Biochemist: The target is a GntR family transcriptional regulator from Hyphomicrobiales, possibly just one domain of it, and the site is mostly helical.

Target sequence: MKSAPAPDETVYASRAEYVHETLRAEMRSGQLKPGSRVREAELAERLKVSRTPIREAIRRLVENGLLEYNNLGGLSVARLDRAQVSELYALRAILEGAAASLAARHATREDVERIADLAEACARADTPAAAAHYNNLFHEGIHSCCRNRYLETLQMRFSDWLSLLPGTTFSTPGRIEQAHKEHSEIVEAIRSGDAEAAHRAAHDHIIESYRIRLKMMFPDLPPKSA

Starting binder, a 79-residue minibinder: GDDDSSDAFTKLAEELLEILMEAEDSDDVDEILERISKAADKYGEDNPDSFKRSSFSKLIKLLIKLAISVVREAAAKRR

Backbone model:
């Protein structure tokens, strides 16, 4: 049935799935950045698969909005415009608020300790990239406490769209310390079982991240009409 | 201001989330998918080009597709 070069087929159902998951992981890690050119021949050589599974993976990524073609036929990692970033963050605030609320209802003492440890690791990170890594683990820790399979699946799939945000807000001076206060409020609301406070704290944390993101990505934002 | 122009997206996102949160009490995947379809149709009717979903923004289309995918994926895991 399968005669693939090199990839570890015991982990993936097909070569196309291997390619698809590898590219998703590279987007999440920042190895494959928004706007970067994507070339089939380079992928085939690097991933050691033929072009057929490469094309299938690309088709799926384009359908899901992660890759896009420009007017000249060039393929690249999708780049979000300002309206799309606004929509993405609106959805993120809704999802993260709901996740924190459910975590407040369902998290065990061990769950809270794990999430708190991740918030502390984020606060103590030596680089913006390390802070971003621990921030992602912090939110994933909250997501794992939801006890709602539809939300867990949604959040896993939504994370692909988050990888389209270039860089990290933690590169902004003072953001790591500010986020630690915001993370601490979320953790304490979850620890106390206060679902409404957890919802507000998580929602407000995402709204603040959105404001910083806008300044990073669109530094020449026009002033609002008077 | 700018919040008014994104209000329809937010309402769709909130409705889809509510559908998904309530769905955990139901085994009827087709009913869940019908509720998602009705929410998407309502959003399309509220936009200037309400005759077809093809007028939706790229991200709105992806959101609807994601909600459908989530329901199907979660239902498959229950088997």
């Amino acid at each position: 049935m399968k005669s693939a070069p090199a990839p570890d087929e015991t982990v993936y159902a097909s070569r196309a799935e291997y390619v698809h998951e590898t590219l998703r992981a590279e987007m999440r890690s920042g190895q494959l950045k928004p706007g970067s050119r994507v070339r089939e021949a380079e992928l085939a050589e690097r991933l050691k698969v033929s072009r057929t599974p490469i094309r299938e993976a690309i088709r799926r990524l384009v359908e899901n909005g992660l890759l896009e073609y420009n007017n000249l036929g060039g393929l690249s990692v999708a780049r979000l415009d300002r309206a799309q970033v606004s929509e993405l963050y609106a959805l993120r605030a809704i999802l993260e608020g709901a996740a924190a609320s459910l975590a407040a209802r369902h998290a065990t003492r061990e769950d809270v300790e794990r999430i708190a440890d991740l918030a502390e690791a984020c606060a103590r990170a030596d680089t913006p990239a390390a802070a971003a890594h621990y921030n992602n683990l912090f939110h994933e820790g909250i997501h794992s406490c939801c006890r709602n399979r539809y939300l867990e699946t949604l959040q896993m799939r939504f994370s692909d769209w988050l990888s389209l945000l270039p860089g990290t807000t933690f590169s902004t001076p003072g953001r790591i310390e500010q986020a630690h206060k915001e993370h601490s409020e979320i953790v304490e609301a979850i620890r106390s079982g206060d679902a409404e406070a957890a919802h507000r704290a998580a929602h407000d944390h995402i709204i603040e991240s959105y404001r910083i993101r806008l300044k990073m990505m669109f530094p020449d934002l026009p002033p609002k009409s008077a | 201001g700018d919040d008014d122009s994104s209000d329809a997206f937010t309402k769709l996102a909130e409705e889809l989330l509510e559908i998904l949160m309530e769905a955990e009490d139901s085994d009827d995947v087709d009913e869940i998918l019908e509720r998602i379809s009705k929410a998407a149709d309502k959003y399309g009717e509220d936009n200037p080009d309400s005759f077809k979903r093809s007028s939706f923004s790229k991200l709105i289309k992806l959101l609807i597709k994601l909600a459908i995918s989530v329901v199907r994926e979660a239902a498959a895991k229950r088997r």

Structural biologist: The binder's helices 1 and 4 face hydrophobic target residues such as L91, I94, Y150, L154 and W161, alongside charged E87 and R157. Nothing here is measured; every structure and every effect on binding is a prediction.

Biochemist: Binder A74, in helix 4, rests against target Y150. Does A74V compromise predicted recognition?

Structural biologist: No, predicted recognition improves, and this mutant becomes the running best. Valine reaches target R149 and T153 as well as Y150, probably filling space that alanine leaves empty. Binder E24 also gains contacts with target N148 and R149.

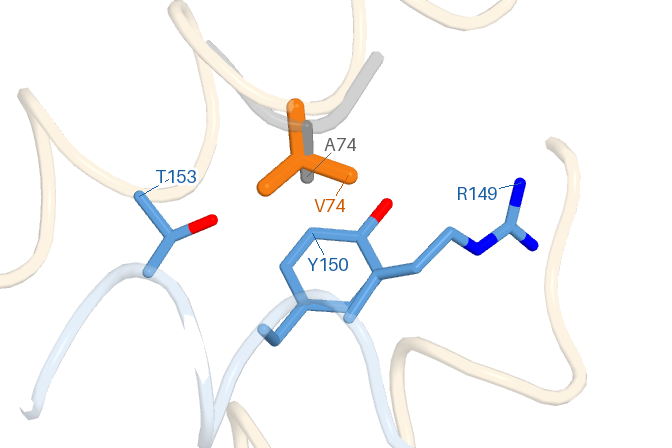
A74V beside target R149, Y150 and T153, with the old side chain gray, the new one orange and target residues blue. Here and below, any dashes link polar atoms that lie close in one sampled model; the text follows the consensus of the predictions, so the two can differ.

Biochemist: Binder D2 grazes target K224, L17 lies on I94 and L95, I60 has no steady contact, and E73 touches T153 and pairs with R157. Does D2R+L17E+I60V+E73I weaken or strengthen the modelled association?

Structural biologist: It weakens it greatly, leaving no reliable docked arrangement. Burying a charge at 17 and losing the salt bridge at 73 are plausible causes, but neither is isolated.

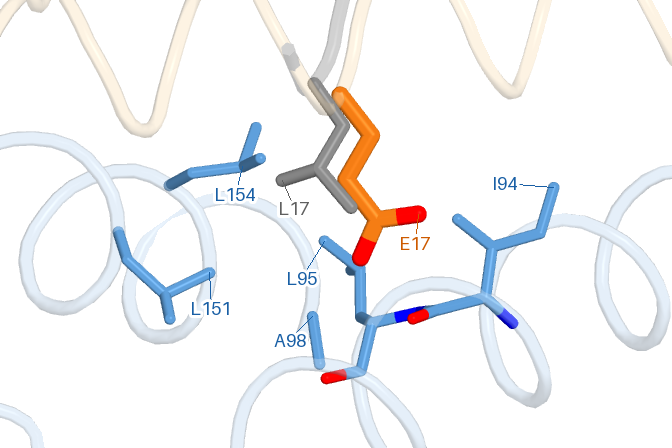
L17E overlaid on the earlier design's pose, near target I94 and L95.

Biochemist: Binder F9 touches target E87 and L91, L17 touches I94 and L95, A23 meets Y150, and L63 meets L91. Would F9L+L17Y+A23L+L63F make predicted binding worse or better?

Structural biologist: Far worse. F63 adds target L154, F158 and W161, but Y17 shifts to A98, L9 keeps only L91, and binder L20 loses Y150. The extra bulk may disturb the fit, though no single mutation can be blamed.

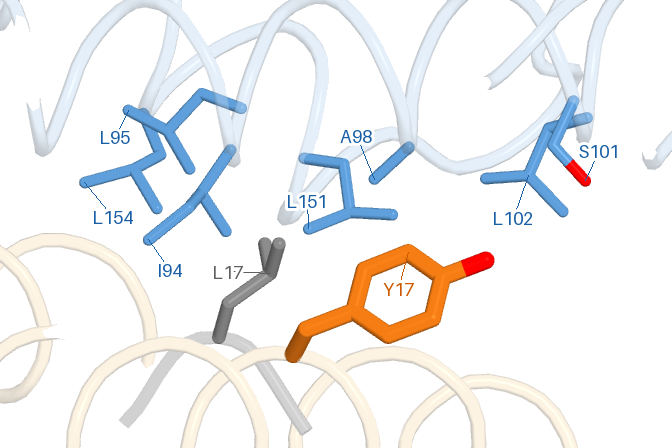
L17Y near target I94, L95 and A98.

Biochemist: How does F9Y alone, at that helix 1 contact with target E87 and L91, alter the computed interaction?

Structural biologist: It is diminished. Tyrosine hydrogen-bonds to the E87 backbone but leaves L91, while binder L20 and E24 lose contacts. In this background, the new bond apparently does not repay the lost packing.

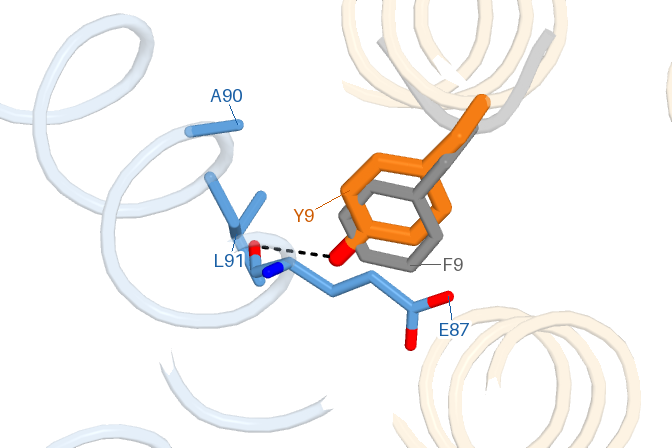
F9Y beside target E87, A90 and L91.

Biochemist: Binder E24, in helix 1, lies against target N148 and hydrogen-bonds to the R149 backbone. Does E24N reduce predicted binding?

Structural biologist: Yes, it reduces it. Both contacts give way to a backbone hydrogen bond with target Y150. The shorter, neutral side chain probably cannot reach as glutamate does.

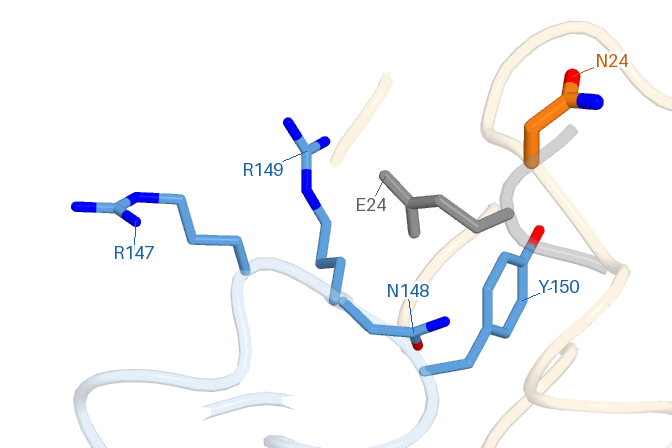
E24N near target N148, R149 and Y150.

Biochemist: Binder D2 skims target K224, and L59, in helix 4, sits against E87 and W161. Does D2A+L59A give the target a stronger predicted partner than the running best?

Structural biologist: No, a weaker one. A2 has no lasting contact, A59 hardly reaches E87, and the salt bridge from binder K58 to target E68 disappears. I suspect the lost leucine, since D2 makes so little contact.

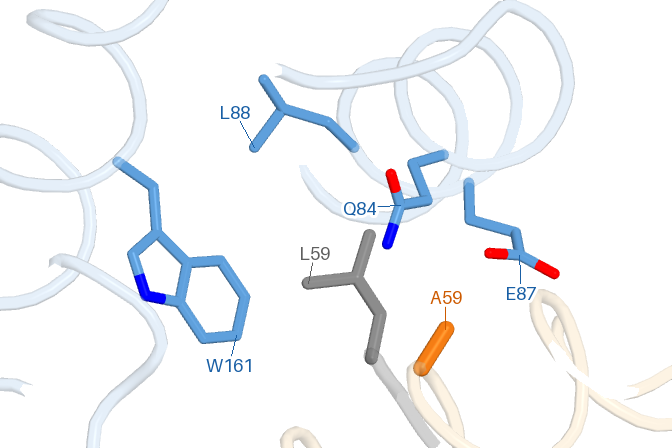
L59A near target E87 and W161.

Biochemist: Binder E14 leans on target I94, and L59 still on E87 and W161. Does E14L+L59A compromise modelled recognition?

Structural biologist: Yes, modelled recognition suffers. L14 keeps I94, but A59 misses W161, and binder L62 loses target N64 and G65. Both L59A mutants fall behind, suggesting that 59 needs bulk, although that mutation never appears alone.

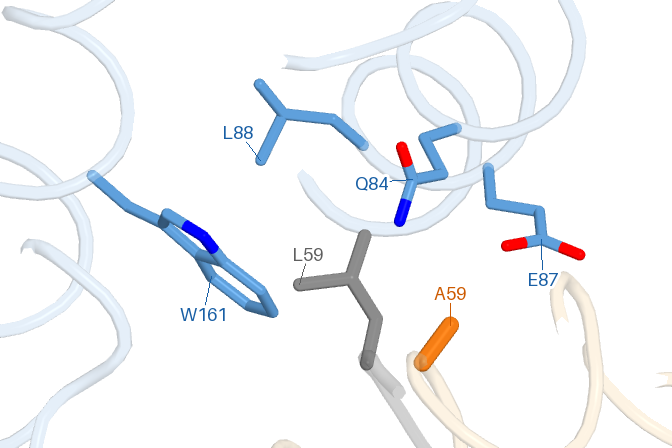
L59A with target Q84, E87, L88 and W161.

Biochemist: Binder V70, in helix 4, nestles among target Y150, T153 and L154. Does V70A weaken or strengthen the predicted association?

Structural biologist: It weakens it. Alanine keeps T153 and L154 but loses Y150, and neighboring binder V74 loses T153. Valine's branches probably fill this hollow more completely.

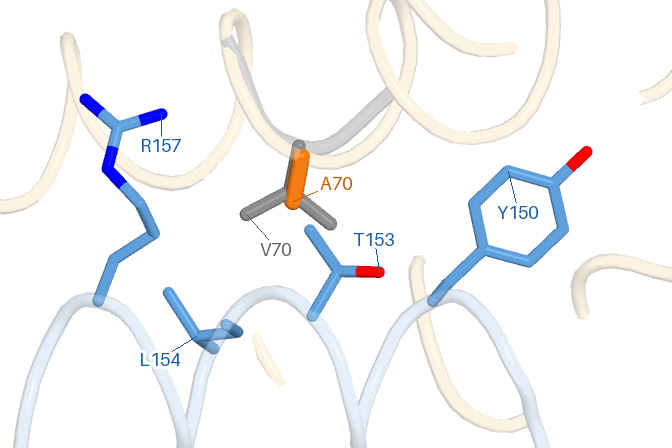
V70A beside target Y150, T153 and L154.

Biochemist: Binder L20, in helix 1, contacts target Y150 and L154. Would L20K make the computed binding worse or better?

Structural biologist: Much worse, with no dependable placement on the target. Lysine would bring a charge into a hydrophobic patch, and stripping away its water is likely too costly.

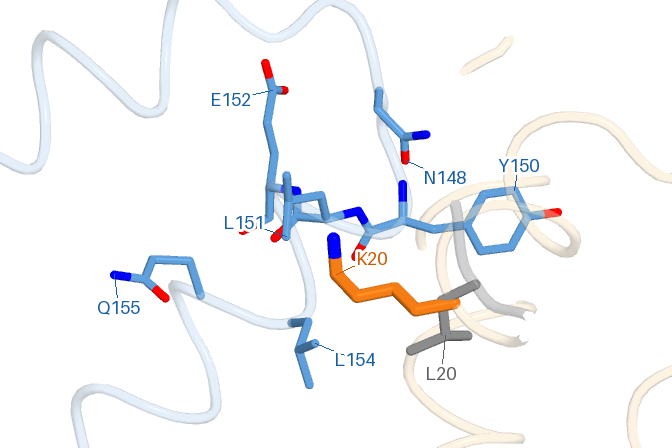
L20K overlaid on the earlier design's pose, near target Y150, L151 and L154.

Biochemist: Binder S6, in helix 1, has no steady contact, while L59 touches target E87 and W161. How does S6L+L59M alter the predicted interaction?

Structural biologist: It is enhanced, making this the running best. L6 settles against target S86 and E87, and M59 trades W161 for Q84 while keeping E87. Added packing around E87 may explain it, but the credit belongs to the pair. Elsewhere, binder E24 releases target N148 and R149, and binder D25 pairs with R149.

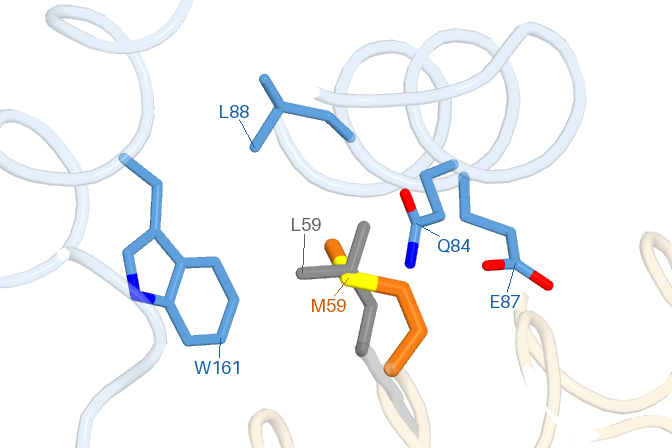
L59M near target Q84, E87 and W161.

Biochemist: Binder L66, in helix 4, fits against target L154, R157 and W161. Does L66M reduce expected binding?

Structural biologist: No, predicted binding holds. Methionine touches the same residues, so a similarly sized hydrophobic chain seems to serve. The running best keeps leucine.

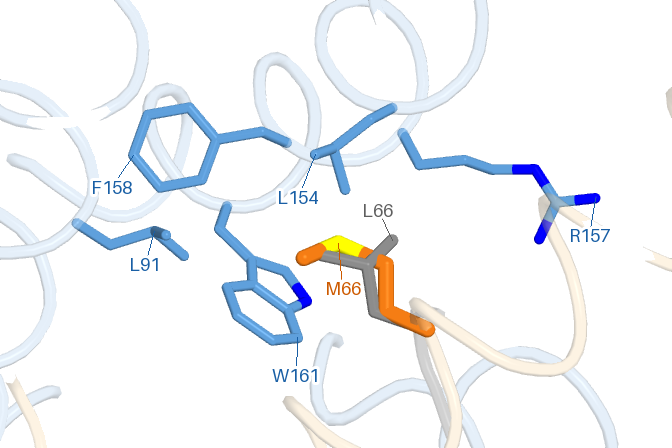
L66M among target L154, R157 and W161.

Biochemist: Binder E24 now only brushes target Y150. Does E24N here yield a stronger predicted partner than the running best?

Structural biologist: No, an equivalent one, so E24 stays. Asparagine also just brushes Y150. The earlier penalty presumably depends on contacts that glutamate is not making here.

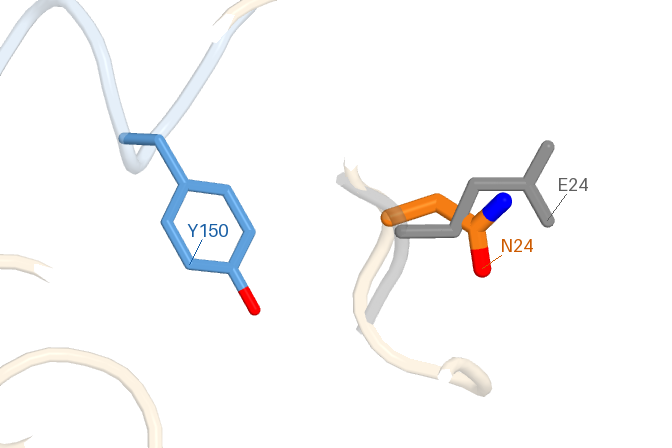
E24N beside target Y150.

Biochemist: Binder E73, in helix 4, touches target T153 and forms a salt bridge with R157. Does E73D compromise predicted recognition?

Structural biologist: No, it is essentially unaffected, and E73 stays. Aspartate loses T153 but keeps the salt bridge, suggesting that charge matters more than length.

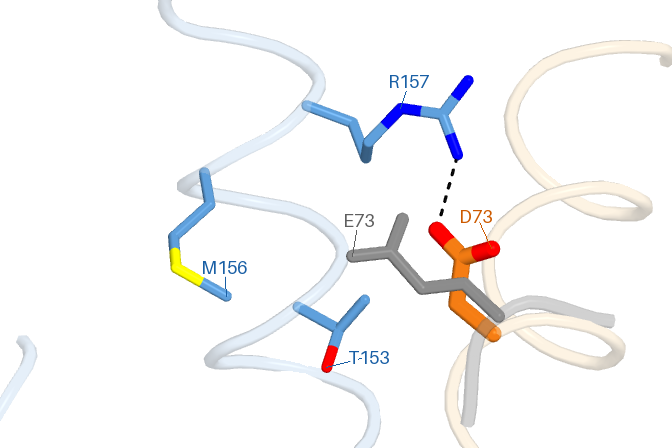
E73D near target T153 and R157.

Biochemist: Binder F9 still touches target E87 and L91. With L6 and M59 present, does F9Y weaken or strengthen the modelled association?

Structural biologist: It does neither, and the running best stands. Tyrosine again loses L91, but this time binder E24 regains target N148 and R149, which may compensate.

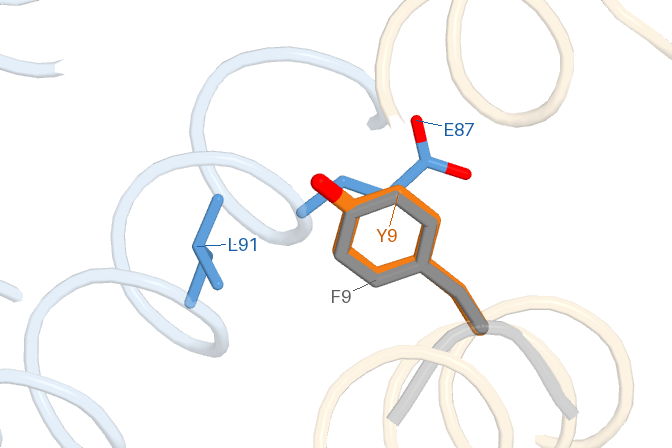
F9Y beside target E87 and L91.

Biochemist: Besides F9 on target E87 and L91, binder S55, in a loop, grazes D81 and Q84, K65 grazes E63, and I60 has no steady contact. Would F9Y+S55G+I60V+K65G make predicted binding worse or better?

Structural biologist: Better, and it becomes the running best. Y9 touches E87, the other new residues make no lasting contact, and binder E24 returns to target N148 and R149. F9Y alone brings that same return without a gain, so the contacts do not explain the improvement.

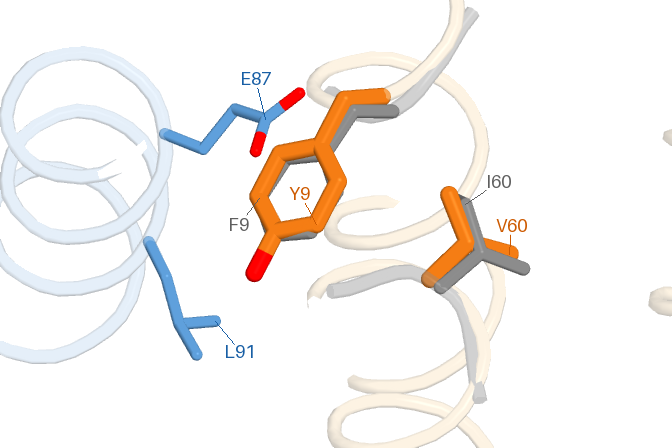
F9Y and I60V, with target E87 and L91.

Biochemist: Binder E14 rests on target I94, while D27, in a loop, has no steady contact. How does E14A+D27N alter the computed interaction?

Structural biologist: It leaves it about the same, and neither mutation is kept. A14 scarcely reaches I94 and N27 stays clear, so the contact at 14 seems to contribute little.

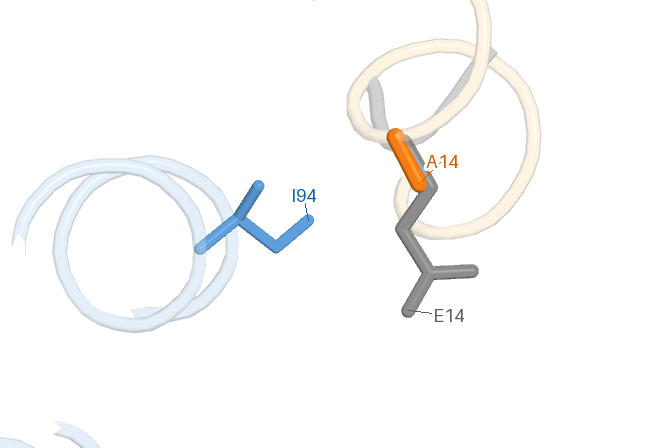
E14A beside target I94.

Biochemist: Binder M21, in helix 1, touches target A98 and L102, and its backbone hydrogen-bonds to N148. Does M21I reduce predicted binding?

Structural biologist: No, predicted binding holds, and M21 stays. Isoleucine loses the packing but keeps the backbone bond, while binder V71 gains target Y150. That packing may be dispensable or offset.

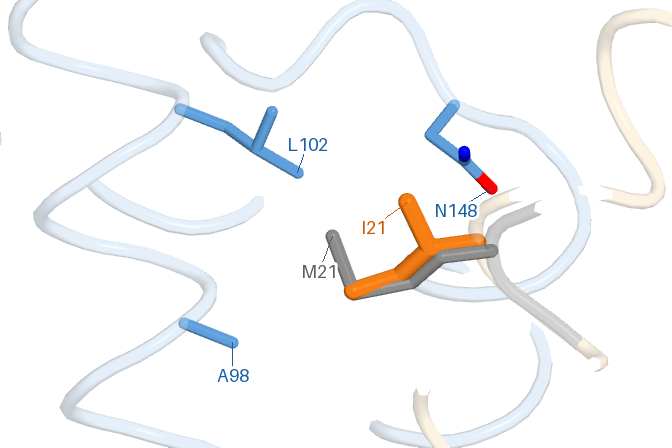
M21I near target A98, L102 and N148.

Biochemist: Binder E14 touches target I94, E24 engages N148 and R149, L62 meets N64, G65 and W161, and E73 touches T153 and pairs with R157. Does E14V+E24Y+L62M+E73F give a stronger predicted partner than the running best?

Structural biologist: No, a far weaker one. V14 keeps I94, Y24 shifts to R147, N148 and Y150, M62 loses N64, and F73 lies against T153, M156 and R157. The salt bridges to both target arginines vanish, a likely cost, though the mutations cannot be separated.

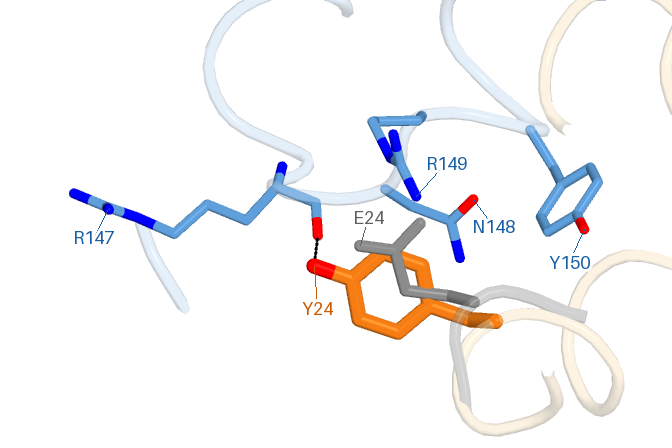
E24Y among target R147, N148, R149 and Y150.

Biochemist: Which design is best overall?

Structural biologist: The one carrying S6L+F9Y+S55G+L59M+I60V+K65G+A74V. It is predicted to bind far better than the starting design, with a confidently modelled interface.

Final sequence: GDDDSLDAYTKLAEELLEILMEAEDSDDVDEILERISKAADKYGEDNPDSFKRSGFSKMVKLLIGLAISVVREVAAKRR

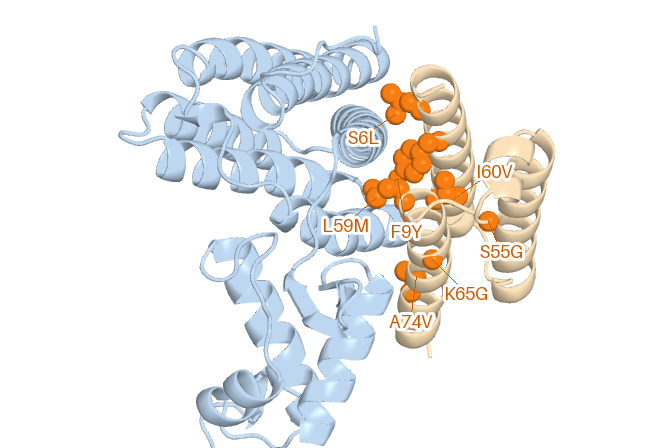
The final complex, with the target pale blue, the binder pale orange and side chains that differ from the start as orange spheres.

Biochemist: What does this target want from a binder?

Structural biologist: The predictions favor hydrophobic side chains of moderate size on helices 1 and 4. Binder L20, V70 and V74 cover the patch around target Y150, with valine preferred over alanine at both 70 and 74. Leucine or methionine at 66 covers target L154 and W161, and L17 and L63 rest on I94 and L91. Binder L6 and M59 together extend the packing around target E87.

At the edges, the predictions favor an acid at binder 73, long or short, facing target R157, and glutamate at 24 when it can reach N148 and R149. Positions 14 and 21 look more tolerant, and tyrosine at 9 depends on its background.

They argue against a charge at 20 and, less certainly because other mutations accompany them, against a charge or large ring at 17, alanine at 59, and hydrophobic replacements for the acid at 73.